Biochemist: The target is a chemoreceptor zinc-binding domain-containing protein from Pseudomonadota, with this sequence: MGFFSRLFPPRADGRPVPDDWTSLPDSQASELVLMGDEAAKLLAEIDIDAAIAAQERWVPWLEQVLLRGARDERLRPEAIRDDTRSELGQWLRGPGRIALGHFPAFDMMARRHRYFHQQAADVVLHAEAGDERQARQAFKSCHHASRQVVMLLQELKRGLARAAR

The starting design, a 68-residue minibinder, reads: MSIEEFLRSNRFLSRELYRRFLEDLGLDPSEIDLSDPEILEAFYLYFYQGIPPDTFIEAVREIVARKR

Structure prediction before any mutation:
Amino acid sequence: MGFFSRLFPPRADGRPVPDDWTSLPDSQASELVLMGDEAAKLLAEIDIDAAIAAQERWVPWLEQVLLRGARDERLRPEAIRDDTRSELGQWLRGPGRIALGHFPAFDMMARRHRYFHQQAADVVLHAEAGDERQARQAFKSCHHASRQVVMLLQELKRGLARAAR
Amino acid sequence: MSIEEFLRSNRFLSRELYRRFLEDLGLDPSEIDLSDPEILEAFYLYFYQGIPPDTFIEAVREIVARKR
Repeated sequence: MGFFSRLFPPRADGRPVPDDWTSLPDSQASELVLMGDEAAKLLAEIDIDAAIAAQERWVPWLEQVLLRGARDERLRPEAIRDDTRSELGQWLRGPGRIALGHFPAFDMMARRHRYFHQQAADVVLHAEAGDERQARQAFKSCHHASRQVVMLLQELKRGLARAAR
Repeated sequence: MSIEEFLRSNRFLSRELYRRFLEDLGLDPSEIDLSDPEILEAFYLYFYQGIPPDTFIEAVREIVARKR
């Protein structure tokens, strides 16, 4: 029995491979059933490359917090925890959600982005409290989350570019 | 979102992306069966219930070791 079997009972015998995992499905074209002009409008609406760059800038700053502590009054843990203060967070909550919110992968990106901000705030919180181990654990978690948000944004950009053709 | 909805419907995601997630977490994708329901459940707990990376890594390694 695996770790998760003890927490969640095994699924019924003979279950098929989940149909959305592993291929370019024919319904990918229908799930990215954005008319080409809608996909093009979304690409013009959000600067995905800028969102990626903004997300990536967090990591070196958080490393400095681990080494030297936080010194910016505007970047208090409460403010950092609020994912809606970022342009990406606003898009995920507003226009992006309206256009793409029915895709489960959109929800995954939004949750990963929120998780990033929760863990990033905890880096600062623990560093200020002198809780070095917890600060390092939070940093590990948000670093992974940051890279995962970037990977999801890259996939979104590719999917929109395909739909726009 | 329920686990069943998660398993059904990542329409702009690919196996390549999930392999990249595994590599980022220090796991070897060639040893991991992405069609395995237990692996899918681990991803659900990681992305949707927010289990820590080390817990996810440990769980995936246990699944792989048991199925060798």

Where does it sit?

Structural biologist: Mostly against two helical stretches of the target, around M108 and M151, where hydrophobic side chains lie beside basic ones such as R112 and R147. It also reaches target F4 and W21, near the N-terminus. Every structure and outcome here is a model's prediction, not an experimental result.

Biochemist: Take L to F at position 13, a loop residue resting on target A105, M108 and L152. Is binding enhanced?

Structural biologist: No, predicted binding is essentially unaltered. The pose shifts, and F13 keeps A105 and M108, leaves L152 and makes a backbone hydrogen bond to target S30. The ring seems merely to trade contacts, so the start remains the incumbent.

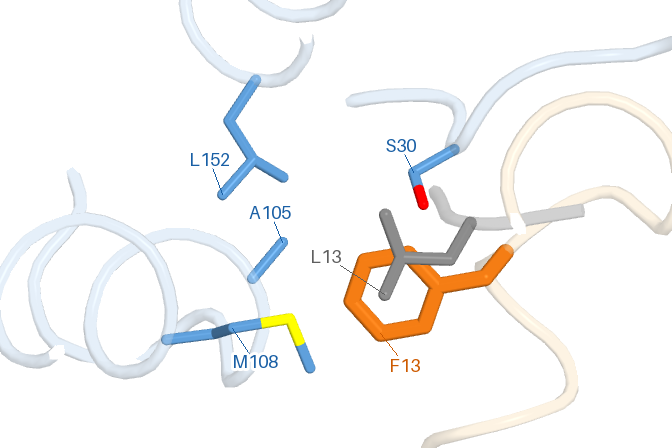
L to F at position 13 near target A105, M108 and L152, with the old side chain gray, the new one orange and target residues blue. Throughout, dashed lines are the polar contacts of just the one model drawn; the text goes by what most predictions agree on, which may be fewer bonds.

Biochemist: What about E to Q at position 41 with G to D at position 50? E41, in helix 3, has no steady contact, and loop residue G50 grazes target R112 and Y115. Does this mutant bind more tightly?

Structural biologist: Yes, it is predicted to, and it becomes the incumbent. Q41 lies against target F4, F8 and V17, while D50 forms a salt bridge with R112 and leans on Y115. Removing a charge beside hydrophobic residues and adding one beside an arginine could both help.

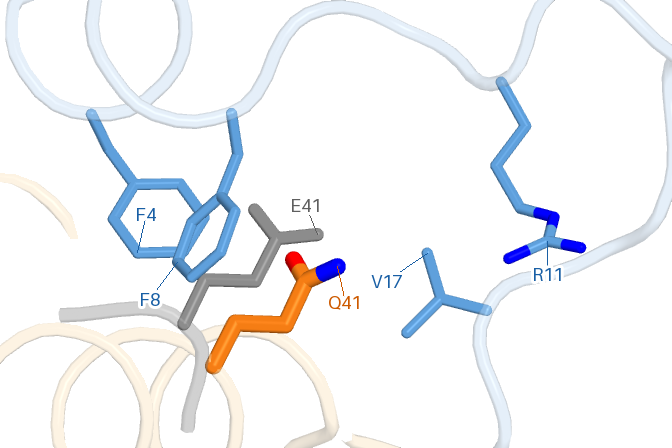
E to Q at position 41, with target F4, F8, R11 and V17.

Biochemist: What happens to affinity with L to I at position 40 and E to N at position 58? L40, in helix 3, touches target W21; E58, in helix 4, brushes target F3.

Structural biologist: Predicted affinity holds steady, so neither is kept. I40 still meets W21, as a leucine isomer might, and N58 has no lasting contact.

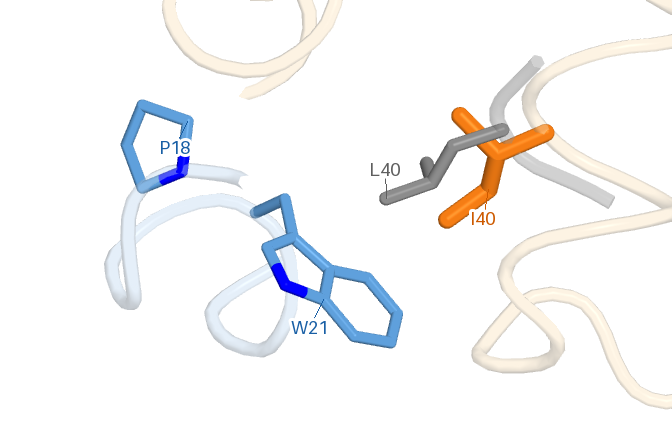
L to I at position 40, with target P18 and W21.

Biochemist: In helix 2, D24 hydrogen-bonds to target H144 and Q148, touches M151 and forms a salt bridge with R147. With D to K at position 24, would the binder lose grip?

Structural biologist: Yes, its predicted grip loosens greatly, and the edit is dropped. No reliable pose emerges. Presumably lysine both breaks the polar network and sets a positive charge against R147.

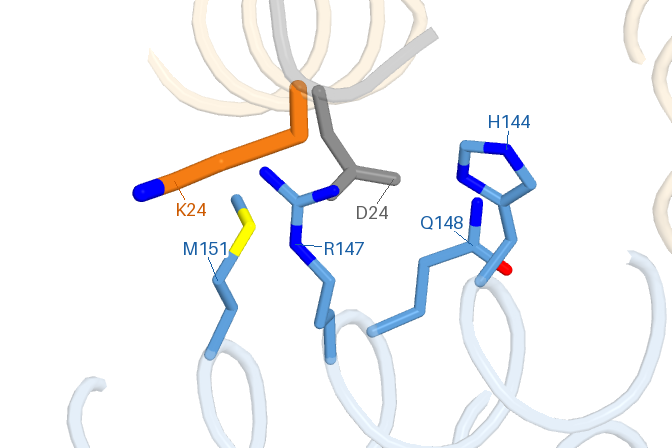
D to K at position 24, with target H144, R147, Q148 and M151.

Biochemist: E62, in helix 4, touches target G2 and F3 and hydrogen-bonds to the backbone of F3 and F4. True or false: E to L at position 62 strengthens binding.

Structural biologist: False; predicted binding is essentially unchanged, and the incumbent stays. L62 retains only the contact with F3, suggesting those hydrogen bonds are dispensable or offset by small gains elsewhere.

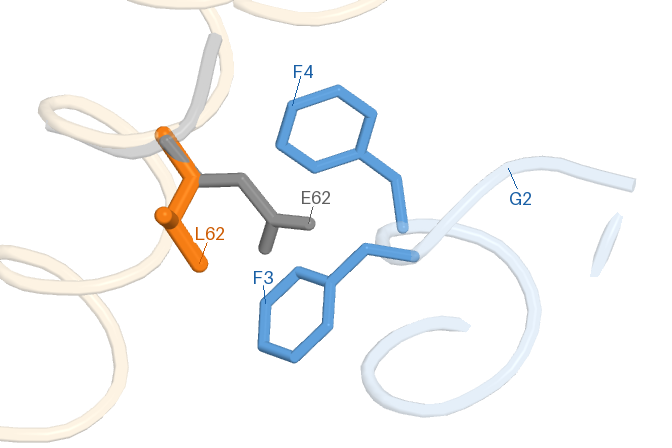
E to L at position 62, with target G2, F3 and F4.

Biochemist: Consider R to M at position 20 with I to V at position 63. R20, in helix 2, touches target M151 and pairs with E155, close to the like charge of R158. I63, in helix 4, contacts target F4. Do they weaken or strengthen the association?

Structural biologist: Neither, by prediction, so both are set aside. M20 keeps M151 and V63 keeps F4. Losing an attraction and a repulsion together may cancel out.

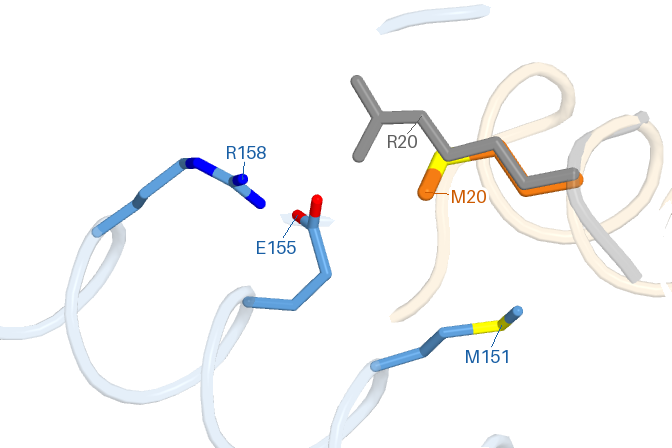
R to M at position 20, with target M151, E155 and R158.

Biochemist: Y46, in helix 3, lies against target R112 and Q148 and hydrogen-bonds to both. Is binding enhanced by Y to E at position 46?

Structural biologist: Yes, the prediction is enhanced binding, and this is the new incumbent. E46 keeps a backbone hydrogen bond to R112, and its side chain bonds to both Q148 and target H144. A carboxylate probably suits this polar, basic neighborhood better than a ring.

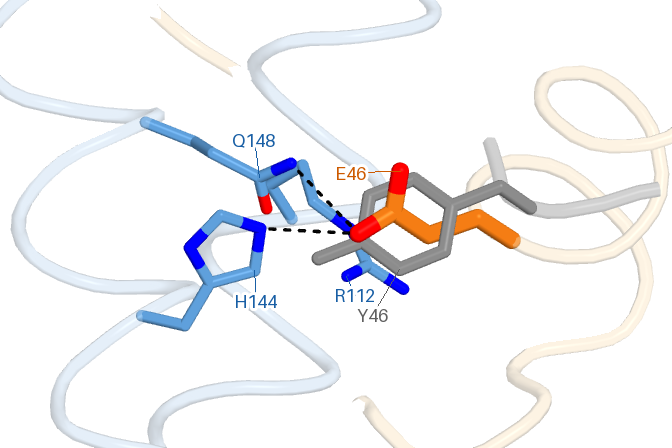
Y to E at position 46, with target R112, H144 and Q148.

Biochemist: D50 has its salt bridge to target R112 and its contact with Y115. Does D to N at position 50 give tighter binding than the incumbent?

Structural biologist: No, computed binding hardly moves, and D50 stays. N50 hydrogen-bonds to R112 and still touches Y115, so a neutral polar partner appears sufficient.

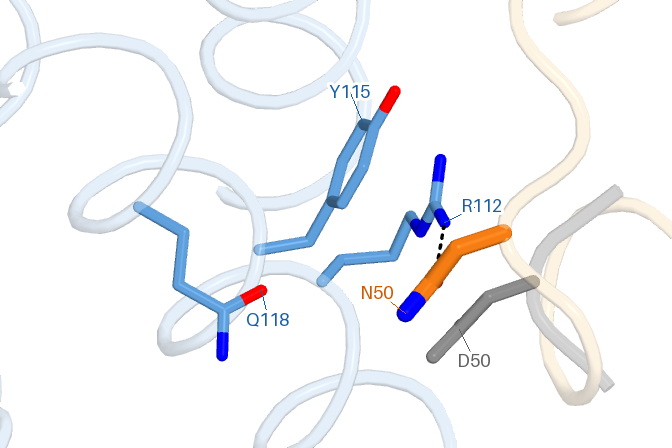
D to N at position 50, with target R112, Y115 and Q118.

Biochemist: What happens to affinity with R to Q at position 11 and L to Y at position 40? The binder's loop residue R11 skims target S23, L24, P25 and E31, and L40 now only grazes target W21.

Structural biologist: Predicted affinity rises, and the pair joins the incumbent. In a shifted pose, Q11 hydrogen-bonds to the backbone of target L34, and Y40 covers W21 and T22. Binder F6 also gains target W21 and P104, and binder N10 gains P104. The benefit may come from this broader reseating, and I can't assign it to either edit.

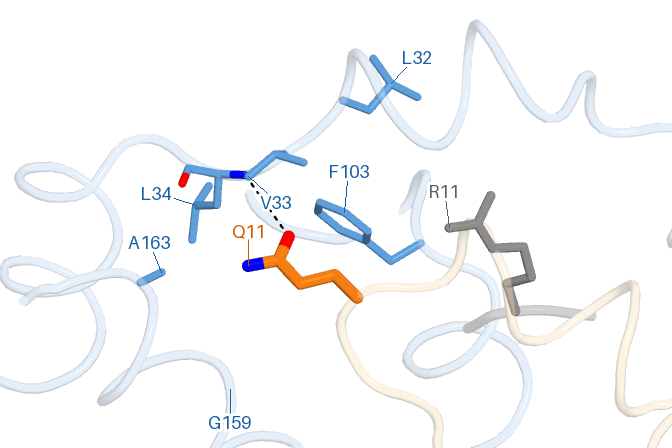
R to Q at position 11, the old binder laid onto the new pose, with target L32, V33, L34 and F103.

Biochemist: Now F to I at position 6 with D to M at position 50. F6, in helix 1, spans target W21 and P104, while D50 pairs with target R112 and touches Y115. Would the grip loosen?

Structural biologist: Yes, sharply in the prediction, so neither is kept. I6 has no steady contact, and M50 touches target R111 and Y115 with no bond to R112. As the pose shifts, binder F12 leaves target L100, F103 and G159. Losing either the ring or the polar partner could be responsible.

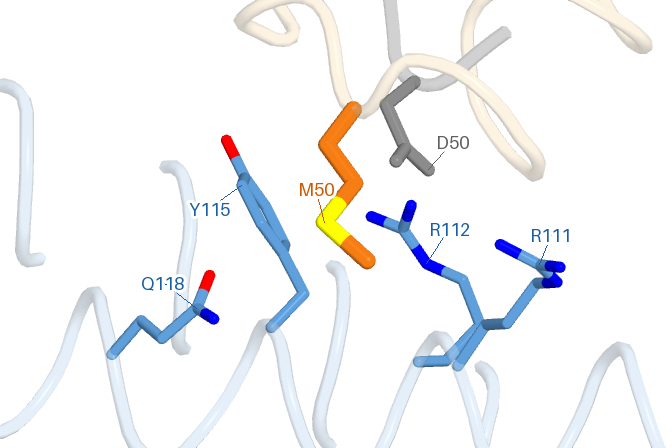
D to M at position 50, with target R111, R112, Y115 and Q118.

Biochemist: Binder F21, in helix 2, nestles against target Q148, M151 and L152. True or false: F to Q at position 21 strengthens binding.

Structural biologist: False; predicted binding gets weaker, and F21 stays. Q21 hydrogen-bonds to Q148 but gives up M151 and L152, and the pose moves. One hydrogen bond apparently cannot replace that hydrophobic packing.

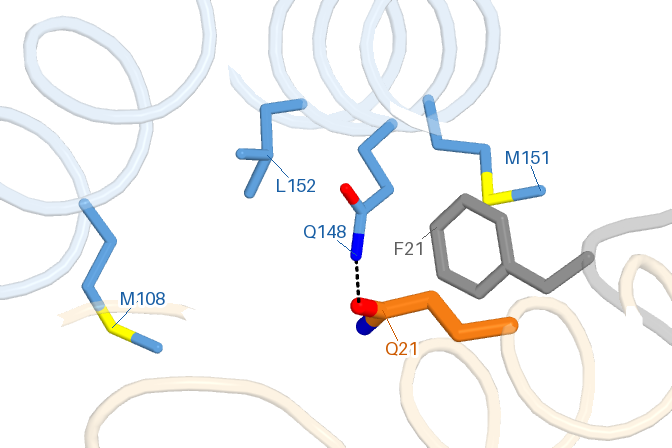
F to Q at position 21, with target M108, Q148, M151 and L152.

Biochemist: In helix 3, L45 contacts target F4, F8 and V17, and F47 contacts target M108 and R112. Does L to G at position 45 with F to D at position 47 weaken or strengthen the association?

Structural biologist: It is predicted to weaken it greatly, and the incumbent stands. There is no trustworthy pose to inspect. Both edits remove hydrophobic bulk, and glycine may also destabilize the helix, so either could account for it.

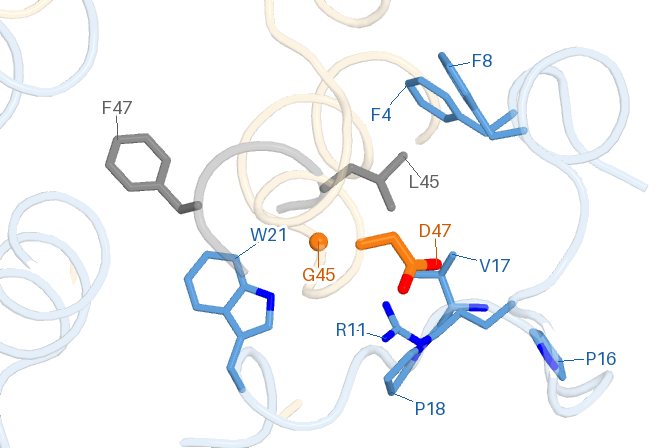
F to D at position 47 and L to G at position 45, laid onto the earlier design's pose, with target F4, F8, V17 and W21.

Biochemist: Is binding enhanced by F to E at position 47 with E to M at position 62? F47 rests on target M108 and R112, and E62 on target F3.

Structural biologist: No, predicted binding is greatly diminished, again without a dependable pose, and both are discarded. Position 62 tolerated leucine earlier, so I suspect position 47, though no mutant isolates it. Even with R112 nearby, an acid seems a poor substitute for a ring against M108.

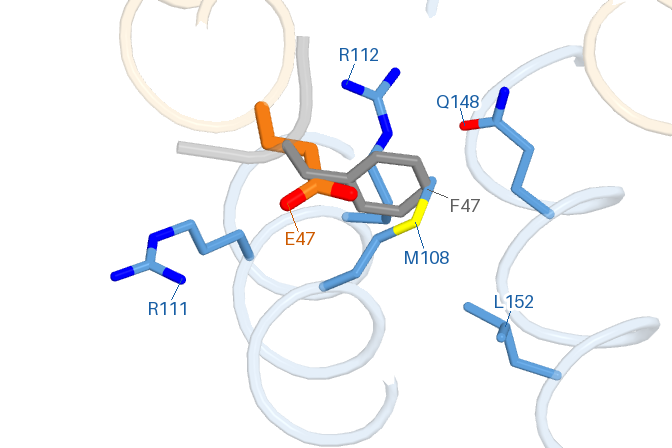
F to E at position 47, with target M108, R111, R112 and L152.

Biochemist: Take Y to L at position 40 with R to A at position 66. Y40 covers target W21 and T22; R66, in helix 4, just reaches target F3. Does this mutant bind more tightly?

Structural biologist: No, modelled binding is weaker, so the incumbent stays. L40 touches only W21, and A66 has no steady partner. The pose shifts, undoing the contacts of binder F6 with W21 and target P104. Tyrosine may support that seating, although the second edit clouds the inference.

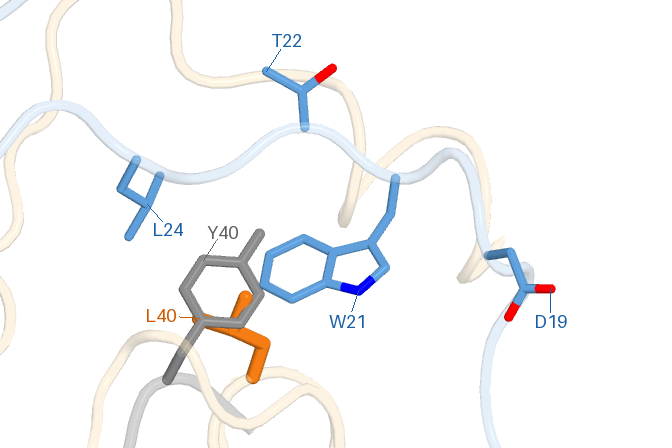
Y to L at position 40, with target D19, W21, T22 and L24.

Biochemist: What happens to affinity with L to V at position 45, where leucine reaches target F4, F8 and V17?

Structural biologist: Predicted affinity falls, and L45 is retained. V45 meets only F8, in an altered pose. Valine is probably too short to span this hydrophobic patch, and is less at home in a helix.

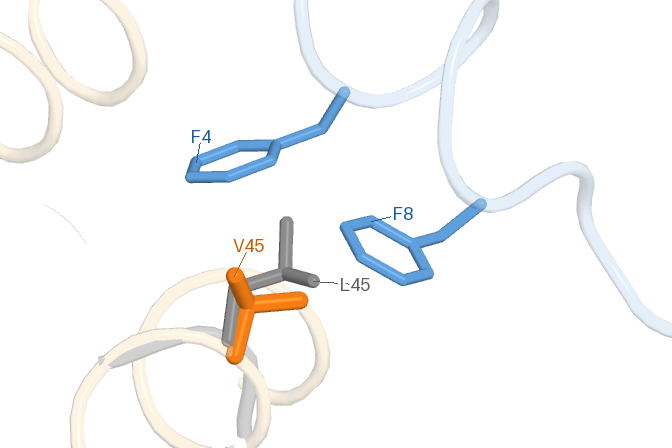
L to V at position 45, the old binder laid onto the new pose, with target F4 and F8.

Biochemist: The side chain of E46 hydrogen-bonds to target H144 and Q148, and its backbone to R112. With E to S at position 46, would the binder lose grip?

Structural biologist: Yes, its expected grip loosens dramatically, so E46 stays. S46 keeps only the backbone bond, the pose shifts, and binder D24 loses H144 too. Serine seems too short to sustain the network.

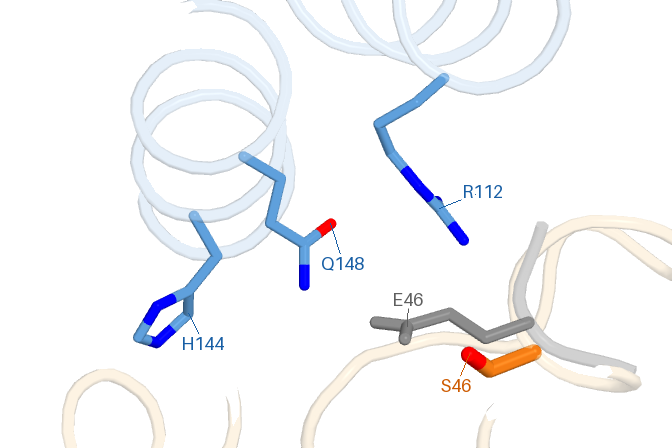
E to S at position 46, with target R112, H144 and Q148.

Biochemist: Starting from those same bonds to target R112, H144 and Q148, true or false: E to Y at position 46 strengthens binding.

Structural biologist: False; predicted binding weakens, though less than with serine, and E46 remains. Y46 lies against R112 and Q148 and bonds to both, but misses H144, and the pose shifts. That would explain the order: glutamate bridges H144 and Q148, tyrosine reaches one, and serine neither.

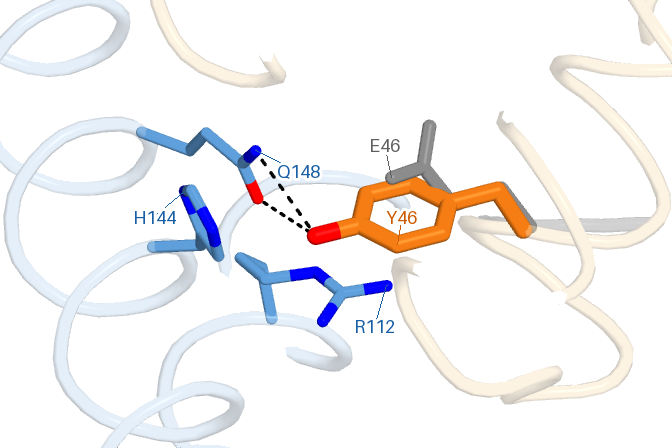
E to Y at position 46, the old binder laid onto the new pose, with target R112, H144 and Q148.

Biochemist: Which design is best overall?

Structural biologist: The incumbent, carrying R to Q at position 11, L to Y at position 40, E to Q at position 41, Y to E at position 46 and G to D at position 50. It is predicted to bind far better than the start, with a confidently modelled interface. Its sequence is: MSIEEFLRSNQFLSRELYRRFLEDLGLDPSEIDLSDPEIYQAFYLEFYQDIPPDTFIEAVREIVARKR

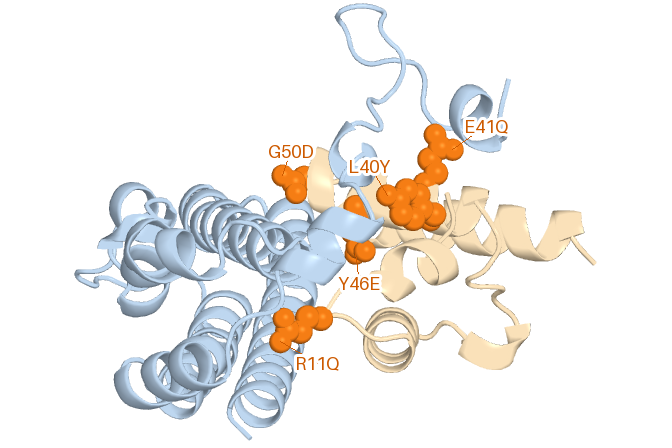
The whole final complex, target pale blue and binder pale orange, with side chains that differ from the start as orange spheres.

Biochemist: So what does this target want from a binder?

Structural biologist: The predictions favor acids at binder positions 24 and 46, both engaging target H144, with D24 also pairing with R147 and E46 bonding to Q148. They favor substantial hydrophobic side chains around these: F21 against target M151 and L152, and L45 against target F4, F8 and V17.

Paired edits give less certain support to aromatic rings at binder positions 6 and 40 beside target W21, and at 47 against target M108, and to glutamines at 11 and 41. Position 50 accepts aspartate or asparagine facing target R112, while 13, 20, 58, 62 and 63 tolerate the substitutions tried. The predictions argue against a positive charge at 24, a polar residue at 21, shorter side chains at 45 or 46, tyrosine at 46 and, probably, an acid at 47.